Antibody Fv variants against a Capnocytophaga lipocalin-like protein

The site on this lipocalin-like domain-containing protein from Capnocytophaga poses a problem of mixed chemistry. A short helical stretch sets a valine and a phenylalanine beside an asparagine and an aspartate, while neighbouring strands and loops expose polar backbone. A binder has to cover the nonpolar surface and still leave the polar groups with partners. The structures and binding outcomes here all come from prediction, and none is measured.

Target: MKKTILLLVAIFAMVACGKSDDKGDGGSSSGKFNPPNWIQGKWLNKSAGGNIGYEFAKNDICIIANATTLCYGSGVNADFITNVKEESTDKVYKVSFTVSGTTMKSYEFTKVSDKTITSNEHPGMILTKQ

Starting design: VH: EVQLVQSGAEVKKPGESLKISCKGSGYTFTYYEIGWVRQMPGKGLEWMGIIMPVEDTTRYSPSFQGQVTISADKSITTAYLQWSSLKASDTAMYYCARELTQKPWGYAYWGQGTLVTVSS VL: DIVMTQTPLSSPVTLGQPASISCRSSQSLLDSNGNTYLSWLQQRPGQPPRLLIYKASTRFSGVPDRFSGSGAGTDFTLKISRVEAEDVGVYYCMQFGRIPITFGGGTKVEIK

Predicted complex (target, then binder):
Amino acid sequence: MKKTILLLVAIFAMVACGKSDDKGDGGSSSGKFNPPNWIQGKWLNKSAGGNIGYEFAKNDICIIANATTLCYGSGVNADFITNVKEESTDKVYKVSFTVSGTTMKSYEFTKVSDKTITSNEHPGMILTKQ
Amino acid sequence: EVQLVQSGAEVKKPGESLKISCKGSGYTFTYYEIGWVRQMPGKGLEWMGIIMPVEDTTRYSPSFQGQVTISADKSITTAYLQWSSLKASDTAMYYCARELTQKPWGYAYWGQGTLVTVSS
Amino acid sequence: DIVMTQTPLSSPVTLGQPASISCRSSQSLLDSNGNTYLSWLQQRPGQPPRLLIYKASTRFSGVPDRFSGSGAGTDFTLKISRVEAEDVGVYYCMQFGRIPITFGGGTKVEIK
């Protein structure tokens, strides 16, 4: 149905706000991301024919796919990131951002236990803290 | 083995256009950033810009913004550096370089360079 | 822009003796996660640059152990413990912490 397409467009429009990036003279070492303490660490699913998951640091979010890791908040990579919006509770971490002004990323992580989370990008997959 | 092979030397006149290439092999091209670096005769290294092929995005040094175009063709694992109108001051060696990992630790793999000579 | 300042500009060295090259950045290259975005390049005469050191102190694969890097924050040093004839060339520090990526002005190492 066409309604599903409208919903996706509305979600992306909500995420496409903010302009803090053009003049960021970052002498302060503050990063673009602030993951809550409970999600910080490496979270993997090892049963999917390799390693799939995420790593969260004080000011970074990384995507892990087997031997490769992409960290959006590291060094020059952070200069591609704009419109960061984060919401967190003690059980949910939501983060959205734009890469190079064009590509929208939207992640939602849910705490299942002290050692397990889920991600909207991998429905039904449990990610275990390493 | 990771290799970056650049197109051959060019002799051009002011006002002409030019597109030089950097073909990557031995790795998954879209996973790594490619940068372009200029070295004027007898001078140091100057960063021109970078392309992140997976996101299809570029950023330029302010000194080169609007002066060159950086692009990539993922289907043939090739990055490009392009001028619409060359100047004599564009005479230099041009290197492409690939980052070491997907974390930006530095340029580990370098092309052999493309010498561009622009003169009347 | 992060300015990278190298000293000395020229380092003539007796074969077999040590060399030391300084690099200073105008801003800290250390992020809040403890990562340092400083690398060292070697450029031999007529050759493209070659990575020696990354993350301030980690040797790249195939680089001899006579090359070592140190430093944190804004002050960095490359040392060659025993200079060999093949070490002649220009050495550059380079930062990957912020766009634009910037290089030091270079230090020429030569045998005297």

Binder residues are marked HC (heavy chain) or LC (light chain) and numbered sequentially along each chain. Each step is compared with the working design, the best so far, which is initially the starting design.

Step 1 is LC N33F, and there is reason to expect much weaker binding. LC Asn33, in CDR-L1, hydrogen bonds to the backbone of target Lys58. Phenylalanine is bulkier and cannot make that bond, either of which may matter, but the variant has no reliable pose to inspect. The edit is dropped.

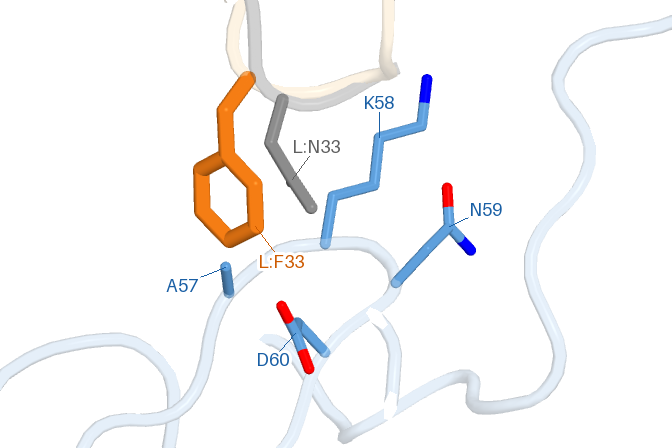
LC N33F overlaid on the earlier pose near target Lys58 and Asn59, with the old side chain gray, the new one orange and target residues blue. Each close-up shows one of several predicted models, with close polar atoms joined by dashes; the text counts only contacts that most of the models share.

Step 2 introduces LC Y37R/I99V, and what follows is a steep decline in predicted binding. LC Tyr37 lies against target Ser74 and Gly75, hydrogen bonding to the latter's backbone, while LC Ile99 in CDR-L3 covers target Val76, Asp79 and Phe80. The variant cannot be placed with confidence, and neither edit can be blamed alone. Both are dropped.

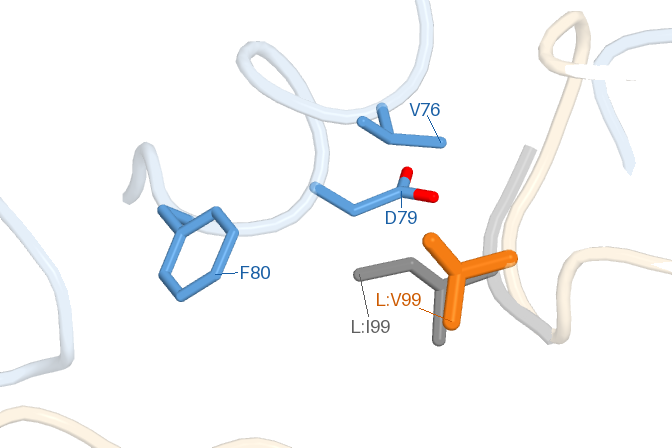
LC I99V overlaid on the earlier pose beside target Val76, Asp79 and Phe80.

Step 3, HC R59H, probably leaves modelled binding about as tight as before. HC Arg59, in CDR-H2, rests on target Phe80 and hydrogen bonds to the backbone of target Asp79. Histidine keeps only the ring contact, the pose shifts, and HC Gln102 leaves target Thr68. These losses appear to cost little here, but the working design keeps arginine.

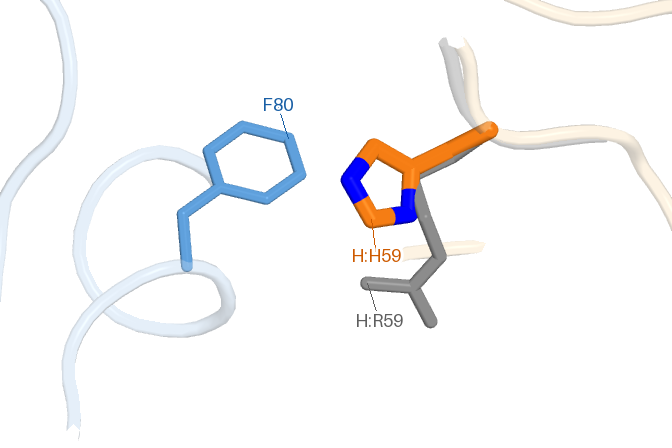
HC R59H beside target Phe80, with the old binder overlaid on the new pose.

Step 4 puts LC G97L in place, and the target is predicted to be engaged far better. LC Gly97 only grazes target Gly75 and Val76, whereas leucine makes a backbone-to-backbone hydrogen bond with that valine. The pose shifts, and HC Glu55 gains a hydrogen bond to target Tyr72. Since its new contact uses the main chain, leucine may help by restricting CDR-L3 to a suitable shape. The edit joins the working design.

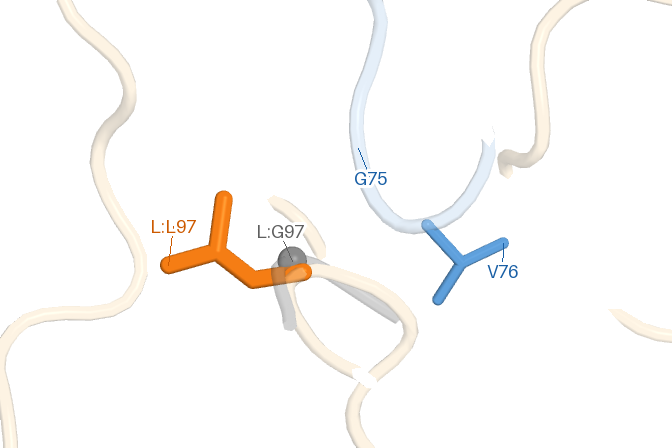
LC G97L with target Gly75 and Val76.

Step 5 combines HC R59N/LC S32R, and in simulations of the complex this variant is predicted to bind far less favorably. The HC asparagine still touches target Phe80 but loses the bond to the Asp79 backbone. The LC arginine lies against target Asn59 without the hydrogen bond that serine makes there. Either loss could contribute, and neither edit is kept.

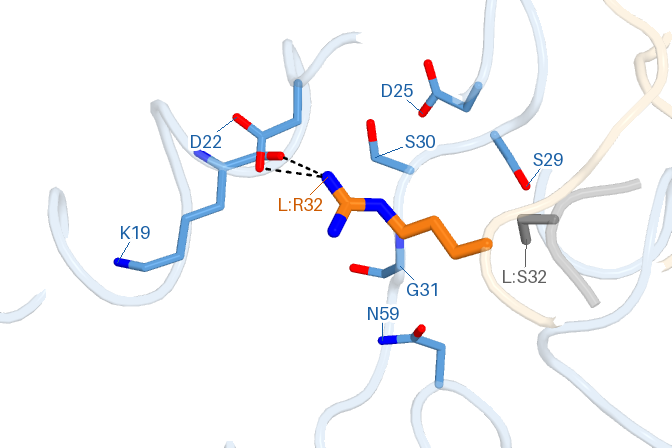
LC S32R with target Ser29, Ser30, Gly31 and Asn59 among the residues drawn.

Step 6 is HC K103Y/LC I99K, which can be expected to make binding much weaker. HC Lys103, in CDR-H3, normally leans on target Cys71, and LC Ile99 on the target helix. A charge beside target Val76 and Phe80 could be costly to bury, but no trustworthy pose emerges and the tyrosine may share the blame. The working design stands.

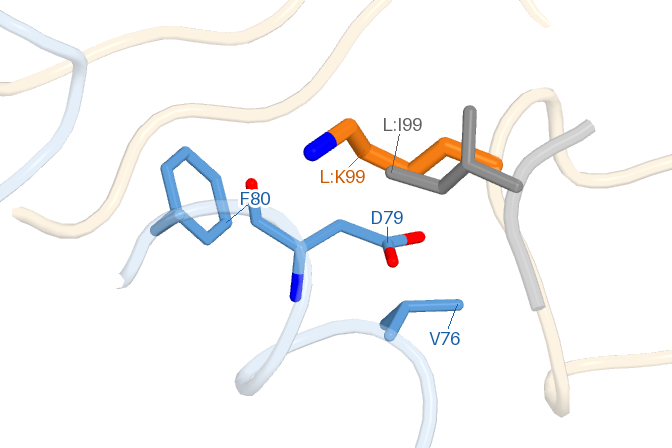
LC I99K with target Val76, Asp79 and Phe80.

Step 7 introduces HC R59I, and the result is a large fall in computed binding. Isoleucine keeps the contact with target Phe80 and gives up the bond to the Asp79 backbone. Histidine loses that bond with little effect in step 3, so the bond alone is an incomplete explanation. Isoleucine's branched shape, or the pose adopted since step 4, may matter. Arginine stays.

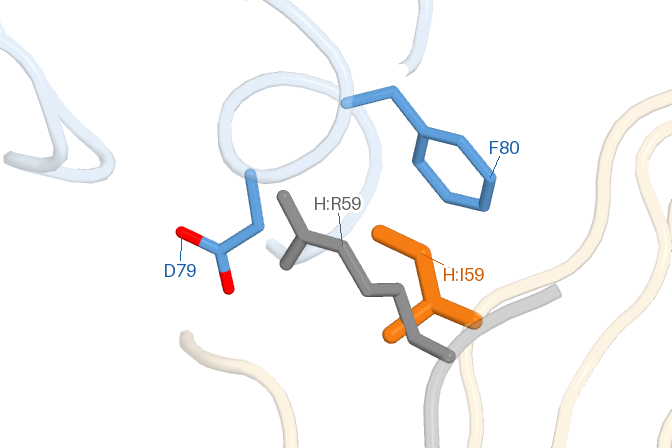
HC R59I with target Asp79 and Phe80.

Step 8, HC M52Q/T57A, is predicted to leave the binder holding the target about as tightly. HC Met52 touches target Asn77 and Phe80; glutamine hydrogen bonds to the first and still touches the second. Alanine at HC 57 retains target Phe80 but loses threonine's packing and hydrogen bond with target Ser100. An even result can hide opposing effects, and the pair is not carried forward.

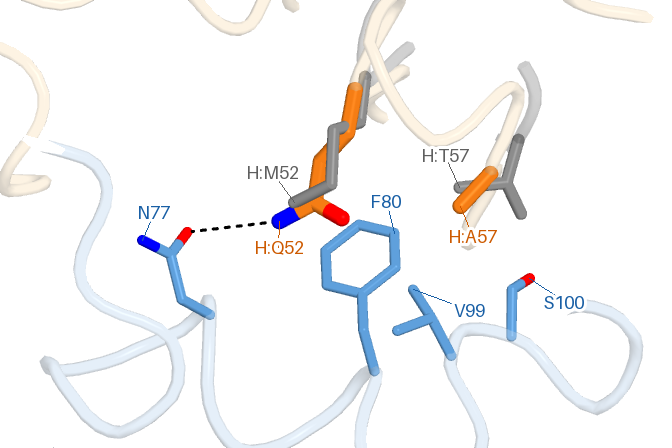
HC M52Q/T57A with target Asn77, Phe80, Val99 and Ser100.

Step 9 installs LC Y37F/R98M, and modelled engagement is far worse than with the working design. Phenylalanine lacks the hydroxyl that LC Tyr37 offers the target Gly75 backbone, and methionine cannot replace the salt bridge from LC Arg98 to target Asp79. Losing these polar links is a plausible cause, though the variant's placement is too uncertain to check. Both edits are dropped.

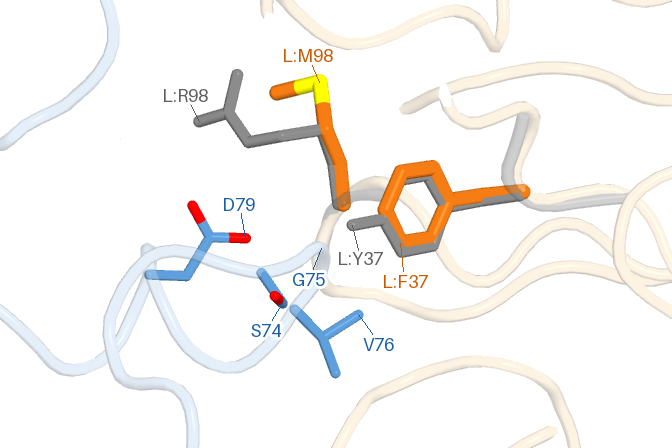
LC Y37F/R98M overlaid on the earlier pose near target Ser74, Gly75, Val76 and Asp79.

Step 10 takes HC T57A alone, and in simulations the variant is predicted to bind more favorably. Alanine again keeps target Phe80 and releases Ser100, while LC Asn33 loses a bond to the target Asn59 backbone. These losses do not explain the gain. Comparison with step 8 suggests that glutamine at HC 52 offsets the benefit of alanine. HC T57A is carried forward.

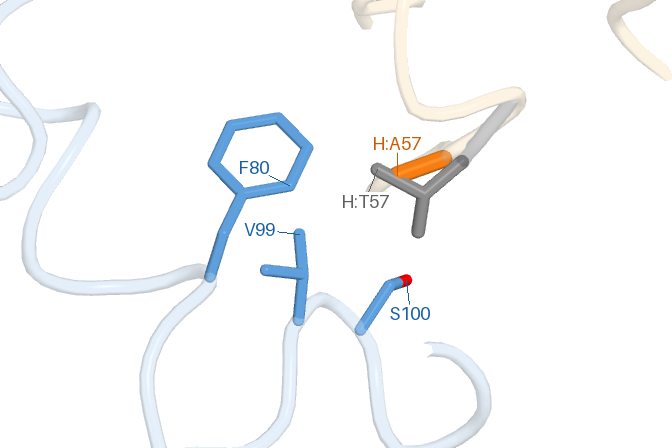
HC T57A near target Phe80, Val99 and Ser100, with the old binder overlaid on the new pose.

Step 11 brings in LC R98A, and with it comes a decline in predicted binding. Arginine both lies against target Asp79 and pairs with its charge, whereas alanine hardly reaches it or target Val76. LC Ile99 also loses target Phe80. LC Asn33 regains its bond to the target Asn59 backbone, apparently too little to compensate. The edit is dropped.

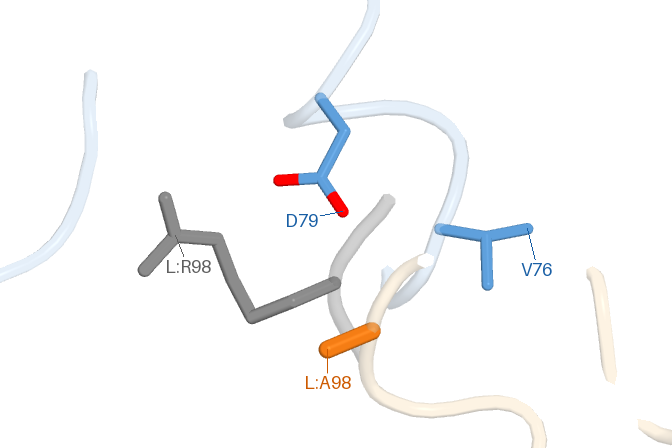
LC R98A with target Val76 and Asp79.

Step 12, LC I99Y, probably leaves the modelled complex much less tightly bound. Tyrosine keeps the backbone hydrogen bond and packing with target Asp79 but loses isoleucine's contacts with target Val76 and Phe80. HC Glu33 and HC Met52 also lose target Asn77, and LC Arg98 packs less closely against target Asp79. The large ring seems to fit poorly, so isoleucine stays.

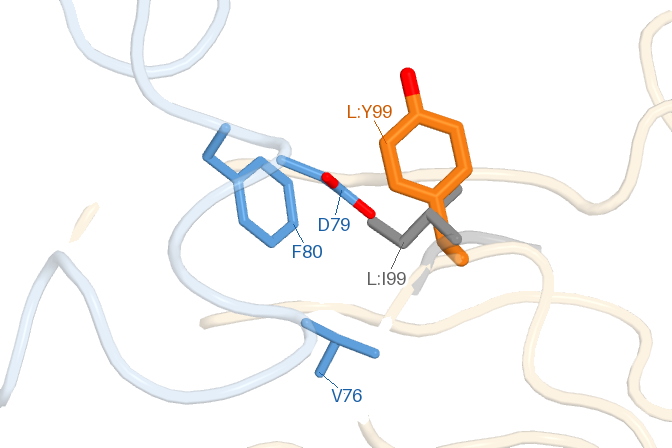
LC I99Y with target Val76, Asp79 and Phe80.

Step 13 places HC P104H in CDR-H3, and the target is predicted to be engaged less well. Like proline, histidine covers target Ser74 through Asn77, and it adds hydrogen bonds to the Ser74 backbone and to Asn77. Some packing is gained elsewhere, but HC Lys103 loses target Cys71, LC Tyr37 loses target Ser74, and LC Ser32 loses its bond to target Asn59. Compact, rigid proline may suit the surrounding loops better, and it is retained.

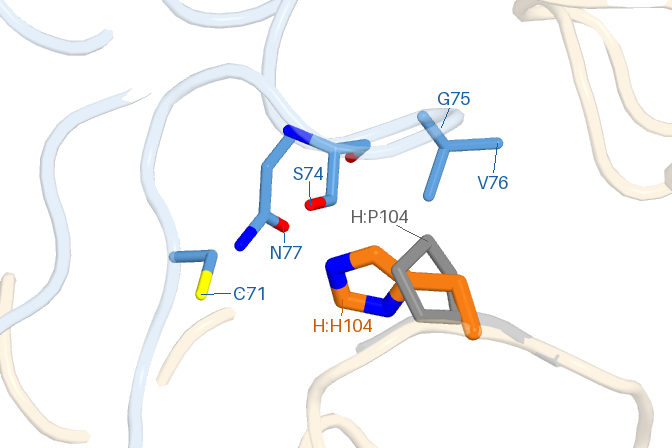
HC P104H with target Cys71 and Ser74 through Asn77.

Step 14 pairs HC Q102G/LC F96S, and the variant's computed binding is more favorable than that of the working design. HC Gln102 lies across target Thr68, Thr69 and Leu70. Glycine trades that packing for backbone-to-backbone hydrogen bonds with target Thr69 and Cys71, keeping its bond to Asn77. Serine preserves the main-chain bond from LC 96 to target Val76, and HC Glu55 gains packing against target Lys105. Glycine may let the loop approach the target strand, but neither edit is tested alone. Both are carried forward.

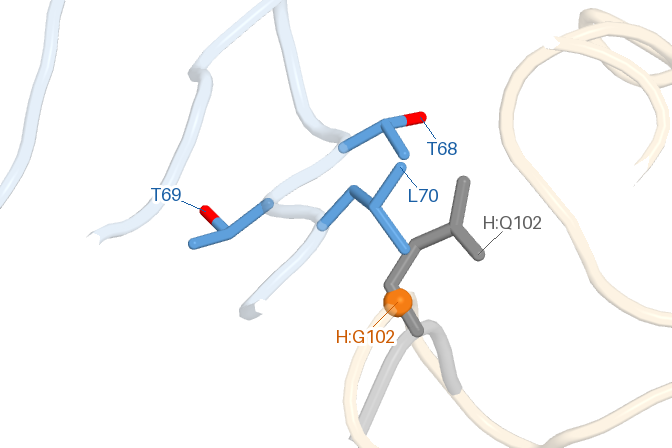
HC Q102G with target Thr68, Thr69 and Leu70.

Step 15 is HC E55R/G102S, and there are grounds to expect far weaker binding. HC Glu55 forms a salt bridge with target Lys105. Arginine still bonds to target Tyr72 and touches Val99, but sets a positive charge beside the lysine. Serine keeps hydrogen bonds to target Thr69, Cys71 and Asn77 and adds some packing. Repulsion is the likelier cause, though serine is not cleared. Neither edit is kept.

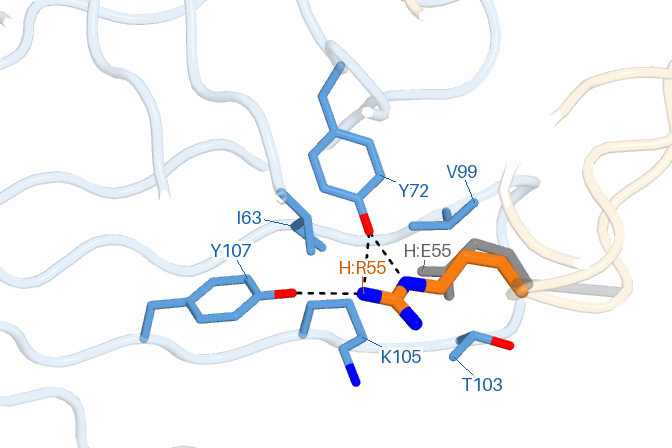
HC E55R with target Tyr72, Val99 and Lys105 among the residues drawn.

Step 16 introduces LC I99Y into the updated working design, and the result is a sharp drop in predicted binding. The pose shifts, and tyrosine again holds target Asp79 while losing Val76 and Phe80. The same loss in two backgrounds points to a local mismatch of shape. The edit is dropped.

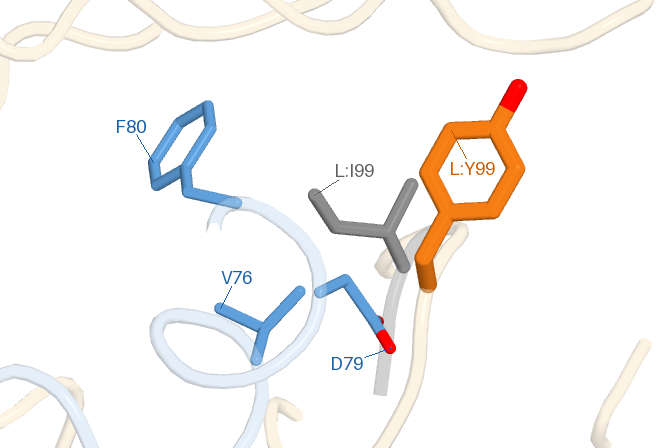
LC I99Y beside target Val76, Asp79 and Phe80.

The best design of the series carries HC T57A/Q102G and LC F96S/G97L. It is predicted to bind far better than the starting design, and its interface is modelled with confidence.

Final design: VH: EVQLVQSGAEVKKPGESLKISCKGSGYTFTYYEIGWVRQMPGKGLEWMGIIMPVEDATRYSPSFQGQVTISADKSITTAYLQWSSLKASDTAMYYCARELTGKPWGYAYWGQGTLVTVSS VL: DIVMTQTPLSSPVTLGQPASISCRSSQSLLDSNGNTYLSWLQQRPGQPPRLLIYKASTRFSGVPDRFSGSGAGTDFTLKISRVEAEDVGVYYCMQSLRIPITFGGGTKVEIK

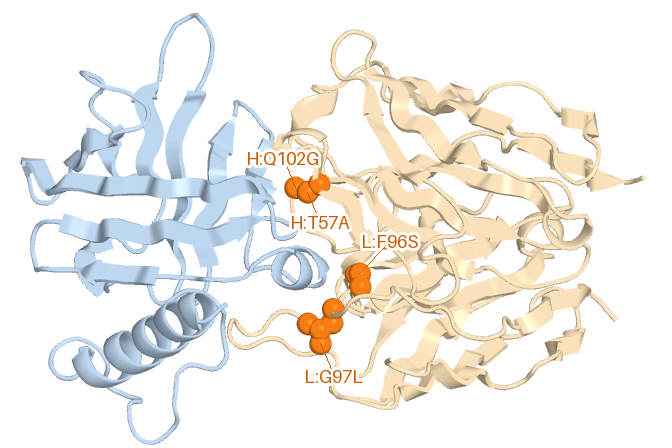
The whole final complex, with the target pale blue, the binder pale orange and side chains that differ from the start as orange spheres.

The predictions favor a binder that surrounds the target helix from Val76 to Phe80. In CDR-L3, that means leucine over glycine at LC 97, arginine at LC 98 to pair with target Asp79, and aliphatic isoleucine at LC 99 against target Val76 and Phe80. In CDR-H2, they favor small alanine at HC 57, methionine at HC 52 and arginine at HC 59 around target Phe80, with histidine at HC 59 tolerated in the starting background. Compact proline suits HC 104, and polar asparagine suits LC 33.

On the less direct evidence of paired edits, the predictions also favor an acid at HC 55 facing target Lys105, glycine at HC 102 together with serine at LC 96, and hydroxyl-bearing side chains at LC 32 and LC 37. They argue against bulky rings at LC 33 and LC 99, isoleucine at HC 59, a positive charge beside target Lys105, and hydrogen bonds added at the expense of neighbouring contacts.